# Fitting a nanobody to a Gerbera lipid-transfer protein

The surface to be covered lies on the non-specific lipid-transfer protein of Gerbera hybrida. It is mostly helical, rich in small and nonpolar side chains, and bordered by polar loops. All structures and effects on binding described here are computed, and none has been tested experimentally.

Target: ISCGQVTSGLVPCFGYLAAGGPVPPACCNGVRGLNNAAKTTPDRQTACGCLKGILAANTRINLNNANSLPGKCGISIGYKITPNIDCSKIH

Starting nanobody: QLQLVESGGGLVQAGGSMRLSCAASRNIEDMLGGWHRQAPGKQRELVAKIFADLTNYADSVKGRFTISRDNTKNTVYLQMNSLKVEDTAVYYCAATDYAVNREYWGQGTQVTVSS

Co-folded model of the target and the binder:
């Protein structure tokens, strides 16, 4: 998995991540696709790092919306999305 | 190991343009790329950062500087336009690998803007 893939998959989500409101179906398709692609511990640690990079570069993202998104798409990722996650501890 | 080498610095007249390059020794497309600068007697400050296609700029350079990357060359760029004397500094390239909490820095390149 790469951060280009993660970022591309989440493009349909950026409106929701900034402003809230309804989650577009394309956003949830992206979230599910990325969840399915992150199969190994290294994949999940890489995906975690990609999320931190997205947060670092896109300051409009609301963290409450980011943390609500997996559940709204029927996915559990097992950690809270914050700028200070230690991705090396994700298993 | 990751090595970062900056190039493209030098002397430029105020109002001029200059492009800095940061060549990485391996693929950095999954990392946060960044440019920082340090003027004499001042603290190092963030200039610009890039992650995938997402970019963010310091207010002091917004509209004048553009960060970009070419992943086929493992290179991050800083295009600097409308340069001012206050842009004079050593410019440092940085790359942050959030998956393993590692931060890498180049040795810097001097940019001098003369009036």
């Amino acid at each position: 998995i790469s951060c280009g893939q993660v970022t591309s998959g989440l493009v349909p989500c950026f409106g929701y991540l900034a402003a809230g409101g309804p989650v577009p179906p394309a956003c949830c398709n992206g979230v599910r696709g990325l969840n399915n692609a992150a199969k190994t511990t290294p994949d999940r640690q890489t995906a975690c790092g990609c999320l931190k990079g997205i947060l670092a570069a896109n300051t409009r993202i609301n963290l409450n919306n980011a943390n609500s998104l997996p559940g709204k798409c029927g996915i559990s990722i097992g950690y809270k999305i914050t700028p200070n996650i230690d991705c090396s501890k994700i298993h | 190991q990751l090595q970062l080498v900056e190039s493209g610095g030098g002397l430029v007249q105020a109002g001029g343009s200059m492009r800095l390059s940061c060549a990485a020794s391996r693929n950095i497309e999954d990392m946060l790329g960044g440019w920082h600068r340090q003027a004499p007697g001042k603290q190092r400050e963030l200039v610009a950062k890039i992650f995938a296609d997402l970019t963010n700029y310091a207010d002091s350079v917004k509209g004048r500087f553009t960060i970009s990357r070419d992943n086929t060359k493992n290179t991050v760029y800083l295009q600097m336009n409308s340069l001012k004397v206050e842009d004079t500094a050593v410019y440092y390239c940085a790359a942050t690998d959030y998956a393993v909490n590692r931060e890498y820095w180049g040795q810097g390149t001097q940019v001098t803007v003369s009036s």

Numbering is sequential along each chain rather than by an antibody scheme. Each round alters the template, meaning the best design so far.

## Round 1: F51S + Y98D

Binder F51, in CDR2, rests against target C3, C50, G53 and I54, while Y98, in CDR3, covers target G49, K52, G53 and A56. The changes are predicted to render the binder far less potent. No reliable pose emerges, plausibly because small polar groups replace two broad rings.

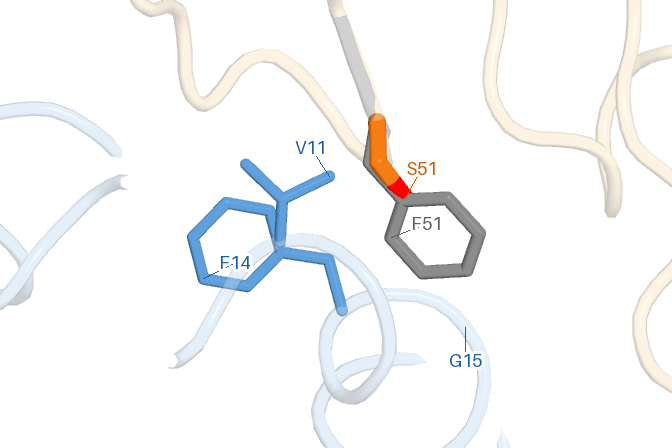
F51S near target V11, F14 and G15, with the old binder overlaid on the new pose (old side chain gray, new orange, target blue). Only one of the repeated predictions is pictured each time, with dashes for its possible hydrogen bonds; a bond that most other predictions lack is treated as absent in the text.

## Round 2: T55I + R102K

Binder T55 (CDR2) grazes target A57, and R102 (CDR3) has no steady partner. Introducing the pair decreases predicted affinity. Neither position gains contacts, and binder N101 moves its hydrogen bond from target D86 to K52, which does not clearly explain the loss.

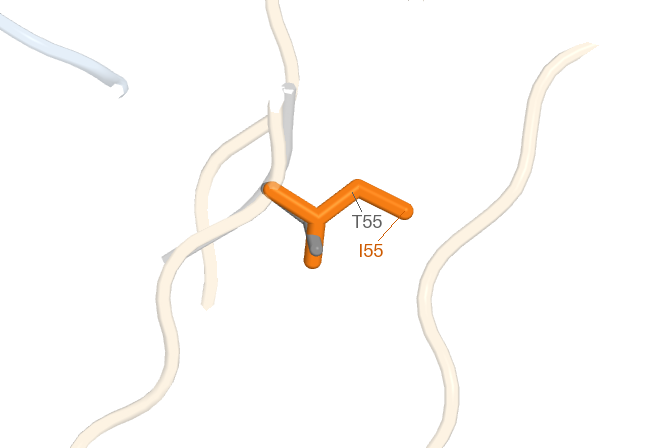
T55I, with no target residue close enough to draw.

## Round 3: F51W + A99F

Binder F51 lies against the helices, and A99 (CDR3) skims target Q45, T46, G49, C87 and S88. The modelled complex is much weaker than the template's. Its pose is uncertain; either larger ring may crowd the interface.

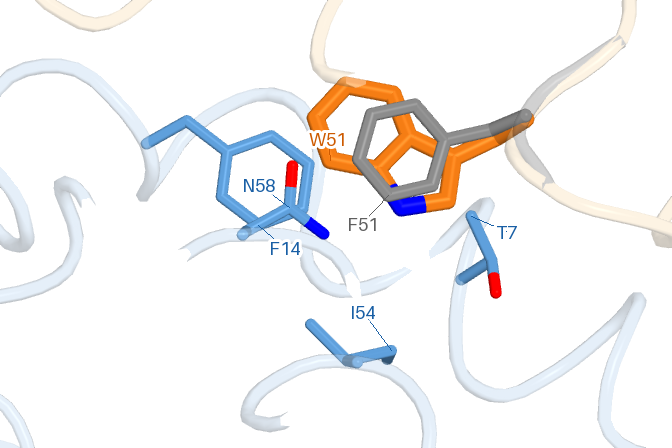
F51W near target T7, F14, I54 and N58, with the old binder overlaid.

## Round 4: N56W + A99T

Binder N56 (CDR2) brushes target A57 and T59, and A99 makes only light contact. This variant is predicted to engage the target far less tightly. W56 adds nothing, while T99 meets target Q45 and bonds to S88 through their backbones. Binder L32 loses target A56 and binder N101 trades target D86 for K52, perhaps reflecting poorer seating.

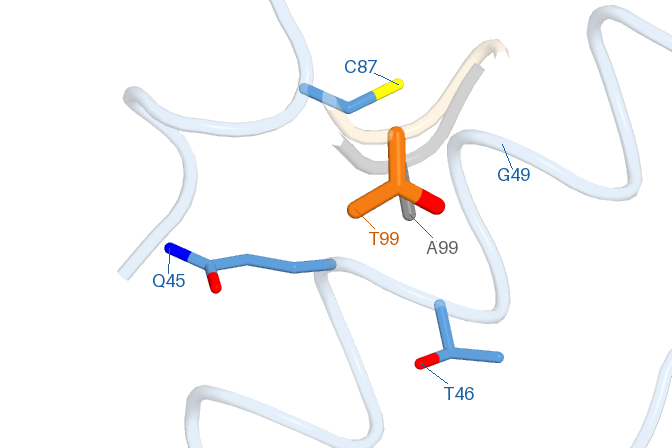
A99T beside target Q45, T46, G49 and C87.

## Round 5: N56A + Y98D

Binder N56 is peripheral, whereas Y98 lies along the target helix from G49 to A56. These changes render the binder far less potent in the prediction. No dependable pose results, and aspartate may be too short and charged to replace the ring.

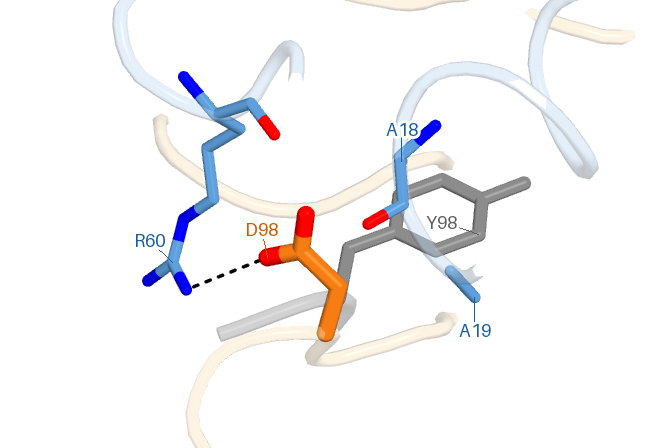
Y98D near target A18, A19 and R60, with the old binder overlaid.

## Round 6: D30E + F51L + N56I

Binder D30 (CDR1) touches target S2 and C3 and hydrogen-bonds to the C3 backbone. Binder F51 is central and N56 marginal. Introducing all three sharply decreases computed affinity. The pose is unresolved, though glutamate's extra length could disturb that bond.

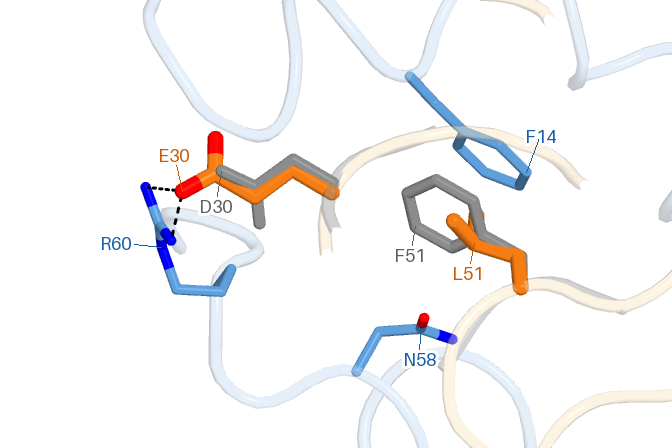
F51L and D30E with target F14, N58 and R60, and the old binder overlaid.

## Round 7: N56G + Y98K

Binder N56 grazes target A57 and T59, and Y98 covers the helix around target G53. The complex is predicted to be about as tight as the template's, so the template stays. K98 retains target K52 and G53 and bonds to K52 through its own backbone. Binder D30 loses its bond to target C3, possibly offsetting that gain.

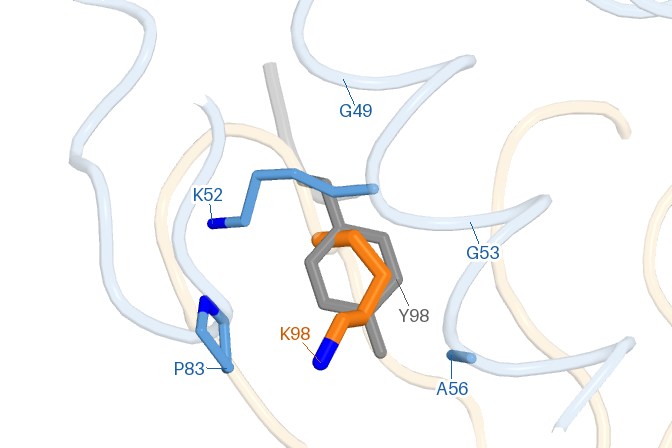
Y98K beside target G49, K52, G53, A56 and P83.

## Round 8: F51L + L54E

Binder F51 shares target I54 with its CDR2 neighbour L54, which also touches target F14 and A57. The variant is expected to bind about as tightly as the template and is not kept. L51 preserves the ring's partners, suggesting that leucine can fill this site. E54 exchanges some nonpolar contact for a hydrogen bond to target N58.

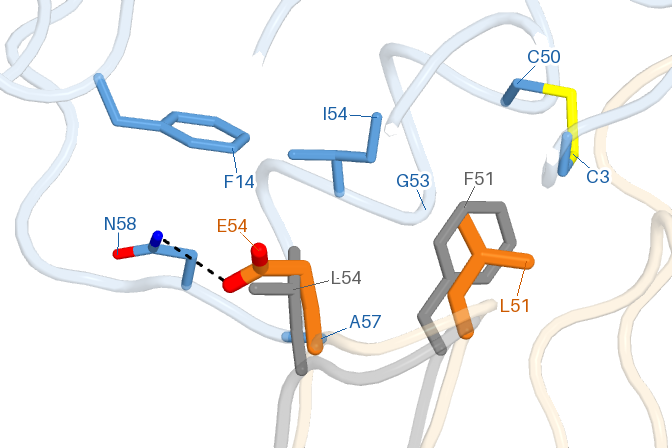
F51L and L54E among target C3, F14, C50, I54 and N58.

## Round 9: A52D + Y98E + A99R

Binder A52 (CDR2) touches target T7, while Y98 covers and A99 skims target G49. The changes are predicted to make the binder much less potent. No pose is convincing, perhaps because the new charges are costly to bury.

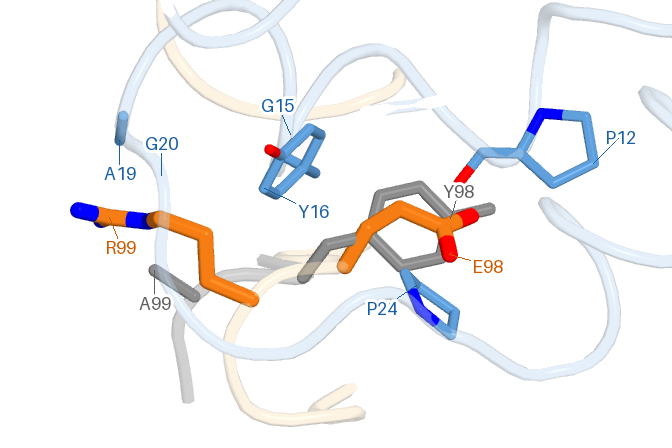
Y98E and A99R near target P12, Y16 and P24, with the old binder overlaid.

## Round 10: D30F + N56L

Binder D30 bonds to target C3, and N56 brushes target T59. Introducing the pair greatly lowers predicted affinity. The placement is unreliable, but phenylalanine's inability to form a side-chain hydrogen bond is one possible cause.

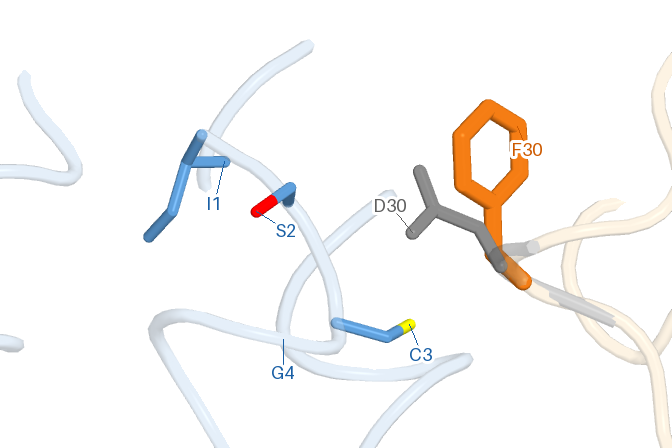
D30F beside target I1, S2, C3 and G4.

## Round 11: A52Y + N56H

Binder A52 meets target T7, and N56 lies loosely by target A57 and T59. The modelled complex is slightly tighter, and this variant becomes the template. Y52 rests on target C3 and G4, bonding to the G4 backbone, while H56 settles against target T59. Either contact could supply the gain.

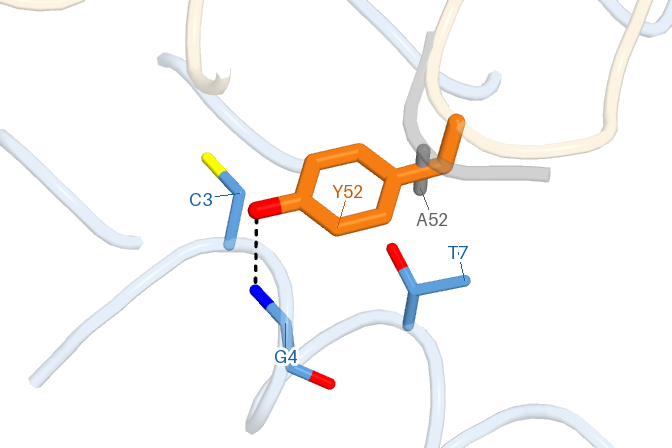
A52Y beside target C3, G4 and T7.

## Round 12: D30I + F51N

Binder D30 and F51 both touch target C3, the former with a hydrogen bond. The changes render the binder far less potent by prediction. No trustworthy pose remains, probably because polarity is reversed at both a polar and a nonpolar contact.

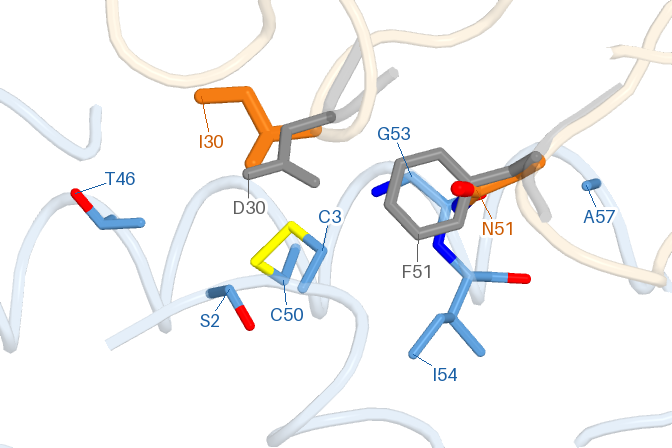
F51N and D30I among target S2, C3, C50, G53 and I54.

## Round 13: D53F + V100I + N101D

Binder D53 (CDR2) has no steady partner; in CDR3, V100 grazes target S88 and N101 touches target D86. Introducing these leaves predicted affinity about unchanged, and the template stays. F53 reaches target T7, S8 and V11, D101 forms a salt bridge with target K52, and I100 disengages. Losses elsewhere, including binder Y52's hydrogen bond, may cancel the gains.

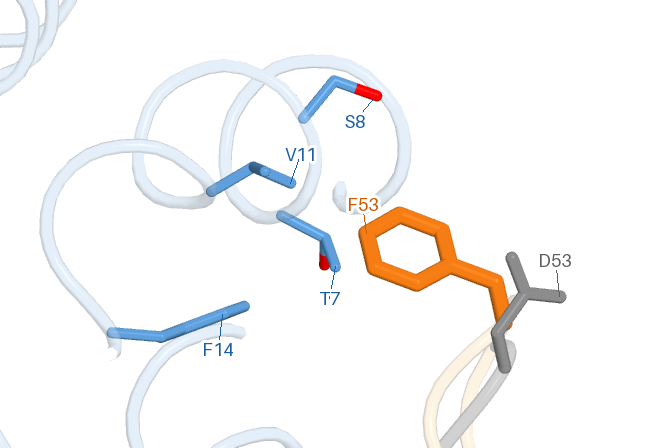
D53F beside target T7, S8, V11 and F14.

## Round 14: Y52V + T55I + H56N

Binder Y52 lies on target C3 and G4, T55 grazes target A57, and H56 touches target T59. The complex is predicted to be tighter, so all three carry forward. V52 spans target C3, G4 and T7, N56 hydrogen-bonds to target T59, and I55 remains marginal. Compact valine may fit better, although its effect is not isolated.

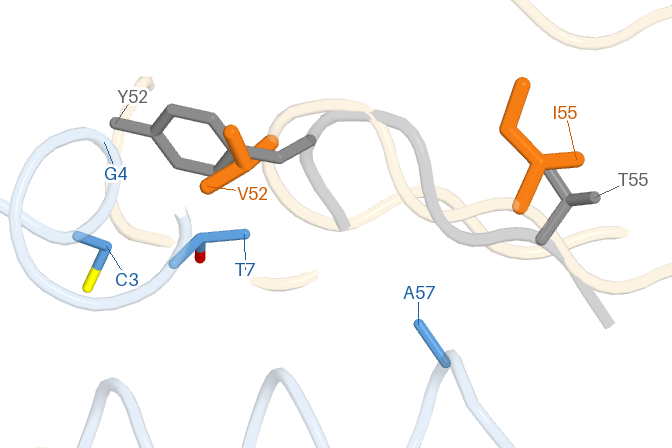
Y52V and T55I with target C3, G4, T7 and A57.

## Round 15: D30N + Y98K

Binder D30 bonds to target C3, and Y98 covers target G49, K52, G53 and A56. The variant is predicted to engage slightly more tightly and becomes the template. N30 keeps the bond, K98's backbone and binder N101 bond to target K52, and binder A99 shifts its backbone pairing from target S88 to C87. This network may outweigh the lost ring.

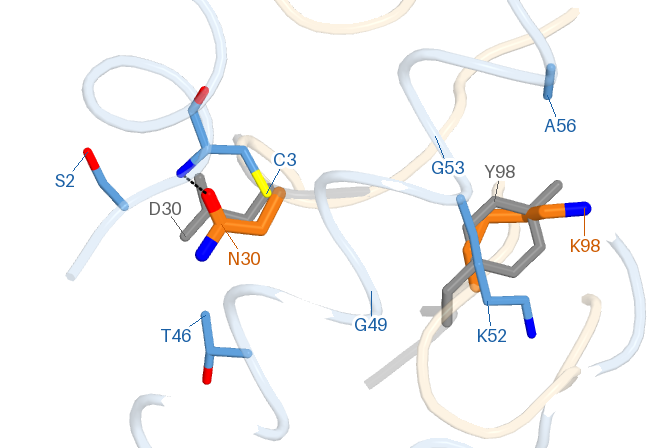
Y98K and D30N with target S2, C3, G49, K52 and G53.

## Round 16: K98Y + V100I

Binder K98 holds target K52, and V100 brushes target D86 and S88. The changes render the binder less potent in the model. Y98 regains its helix contacts and I100 has no steady partner, but bonds to the target C87 and N84 backbones disappear. Those bonds may matter more than the ring's coverage.

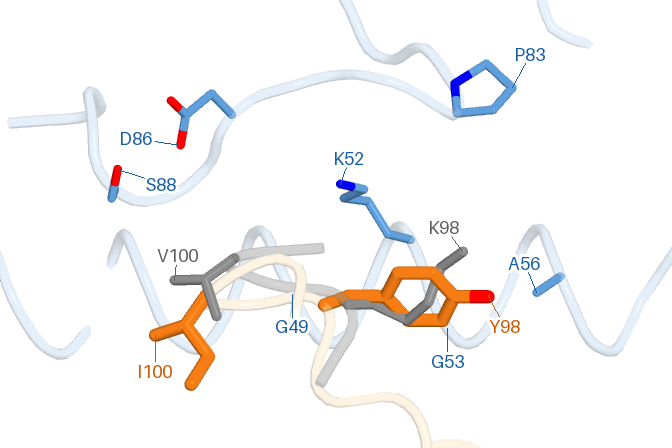
K98Y and V100I with target G49, K52, A56, D86 and S88.

## Round 17: V52S + I55D + K98L

Binder V52 touches target C3 and G4, I55 skims target A57, and K98 holds target K52. Introducing these decreases computed affinity. L98 keeps lysine's contacts and D55 stays marginal, while S52 touches target T7 instead. Lost packing at binder position 52 or the more negative charge could be responsible.

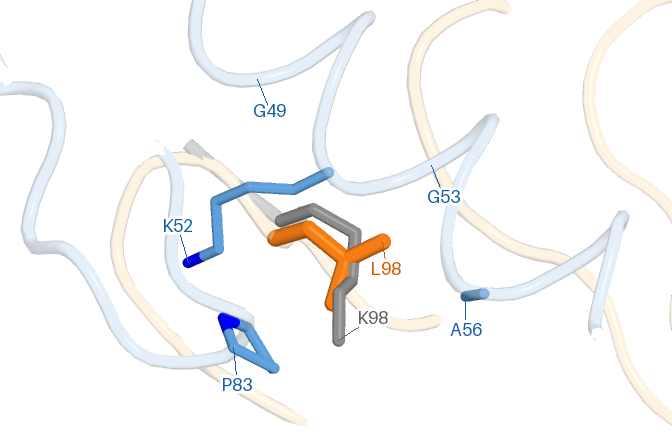
K98L beside target G49, K52, G53, A56 and P83.

## Round 18: N30F + K49Y + N101Y

Binder N30, K49 (CDR2) and N101 hydrogen-bond to the backbones of target C3, A56 and N84, respectively. The variant is predicted to engage far less tightly than the template. It has no well-defined pose, suggesting that bulky rings cannot replace these polar anchors all at once.

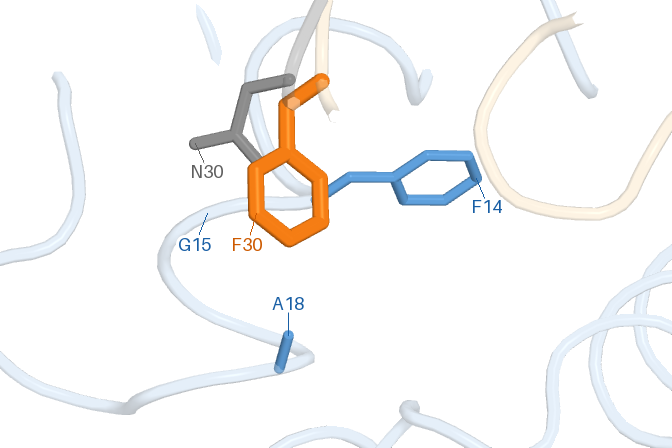
N30F near target F14, G15 and A18, with the old binder overlaid.

## What this target wants

The best design comes from round 15. It differs from the start by D30N + A52V + T55I + Y98K and is predicted to bind far more tightly.

Its sequence: QLQLVESGGGLVQAGGSMRLSCAASRNIENMLGGWHRQAPGKQRELVAKIFVDLINYADSVKGRFTISRDNTKNTVYLQMNSLKVEDTAVYYCAATDKAVNREYWGQGTQVTVSS

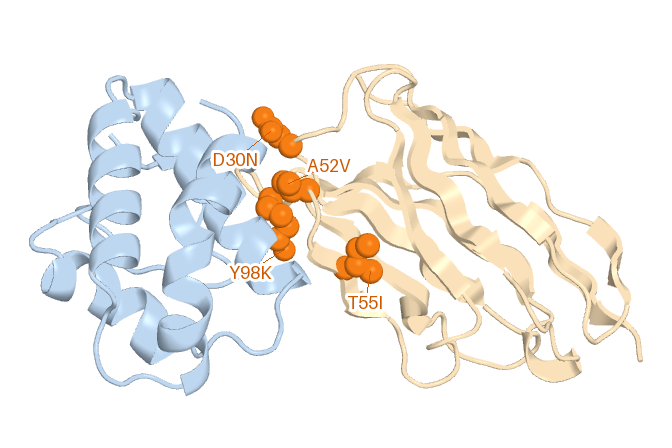
The final complex, with the target pale blue, the binder pale orange and side chains that differ from the start as orange spheres.

The predictions favor a nonpolar CDR2 core. Binder position 51 suits phenylalanine, or perhaps leucine, against target C3, C50, G53 and I54. Compact valine at binder position 52 covers target C3 and G4. Binder L54 reaches target T7, F14 and I54, although glutamate is tolerated there alongside F51L.

Around this core, they favor hydrogen bonds to the target backbone. Asparagine or aspartate at binder position 30 holds target C3, binder K49 holds target A56 with binder L32 packed alongside, and binder A99 and N101 hold target C87 and N84. Lysine at binder position 98 accompanies the best CDR3 arrangement, against target K52.

They disfavor small polar residues at binder position 51, hydrophobic ones at 30, acids at 98 and larger residues at 99. Each of these appears only in combination with other changes, so the individual penalties remain inferences.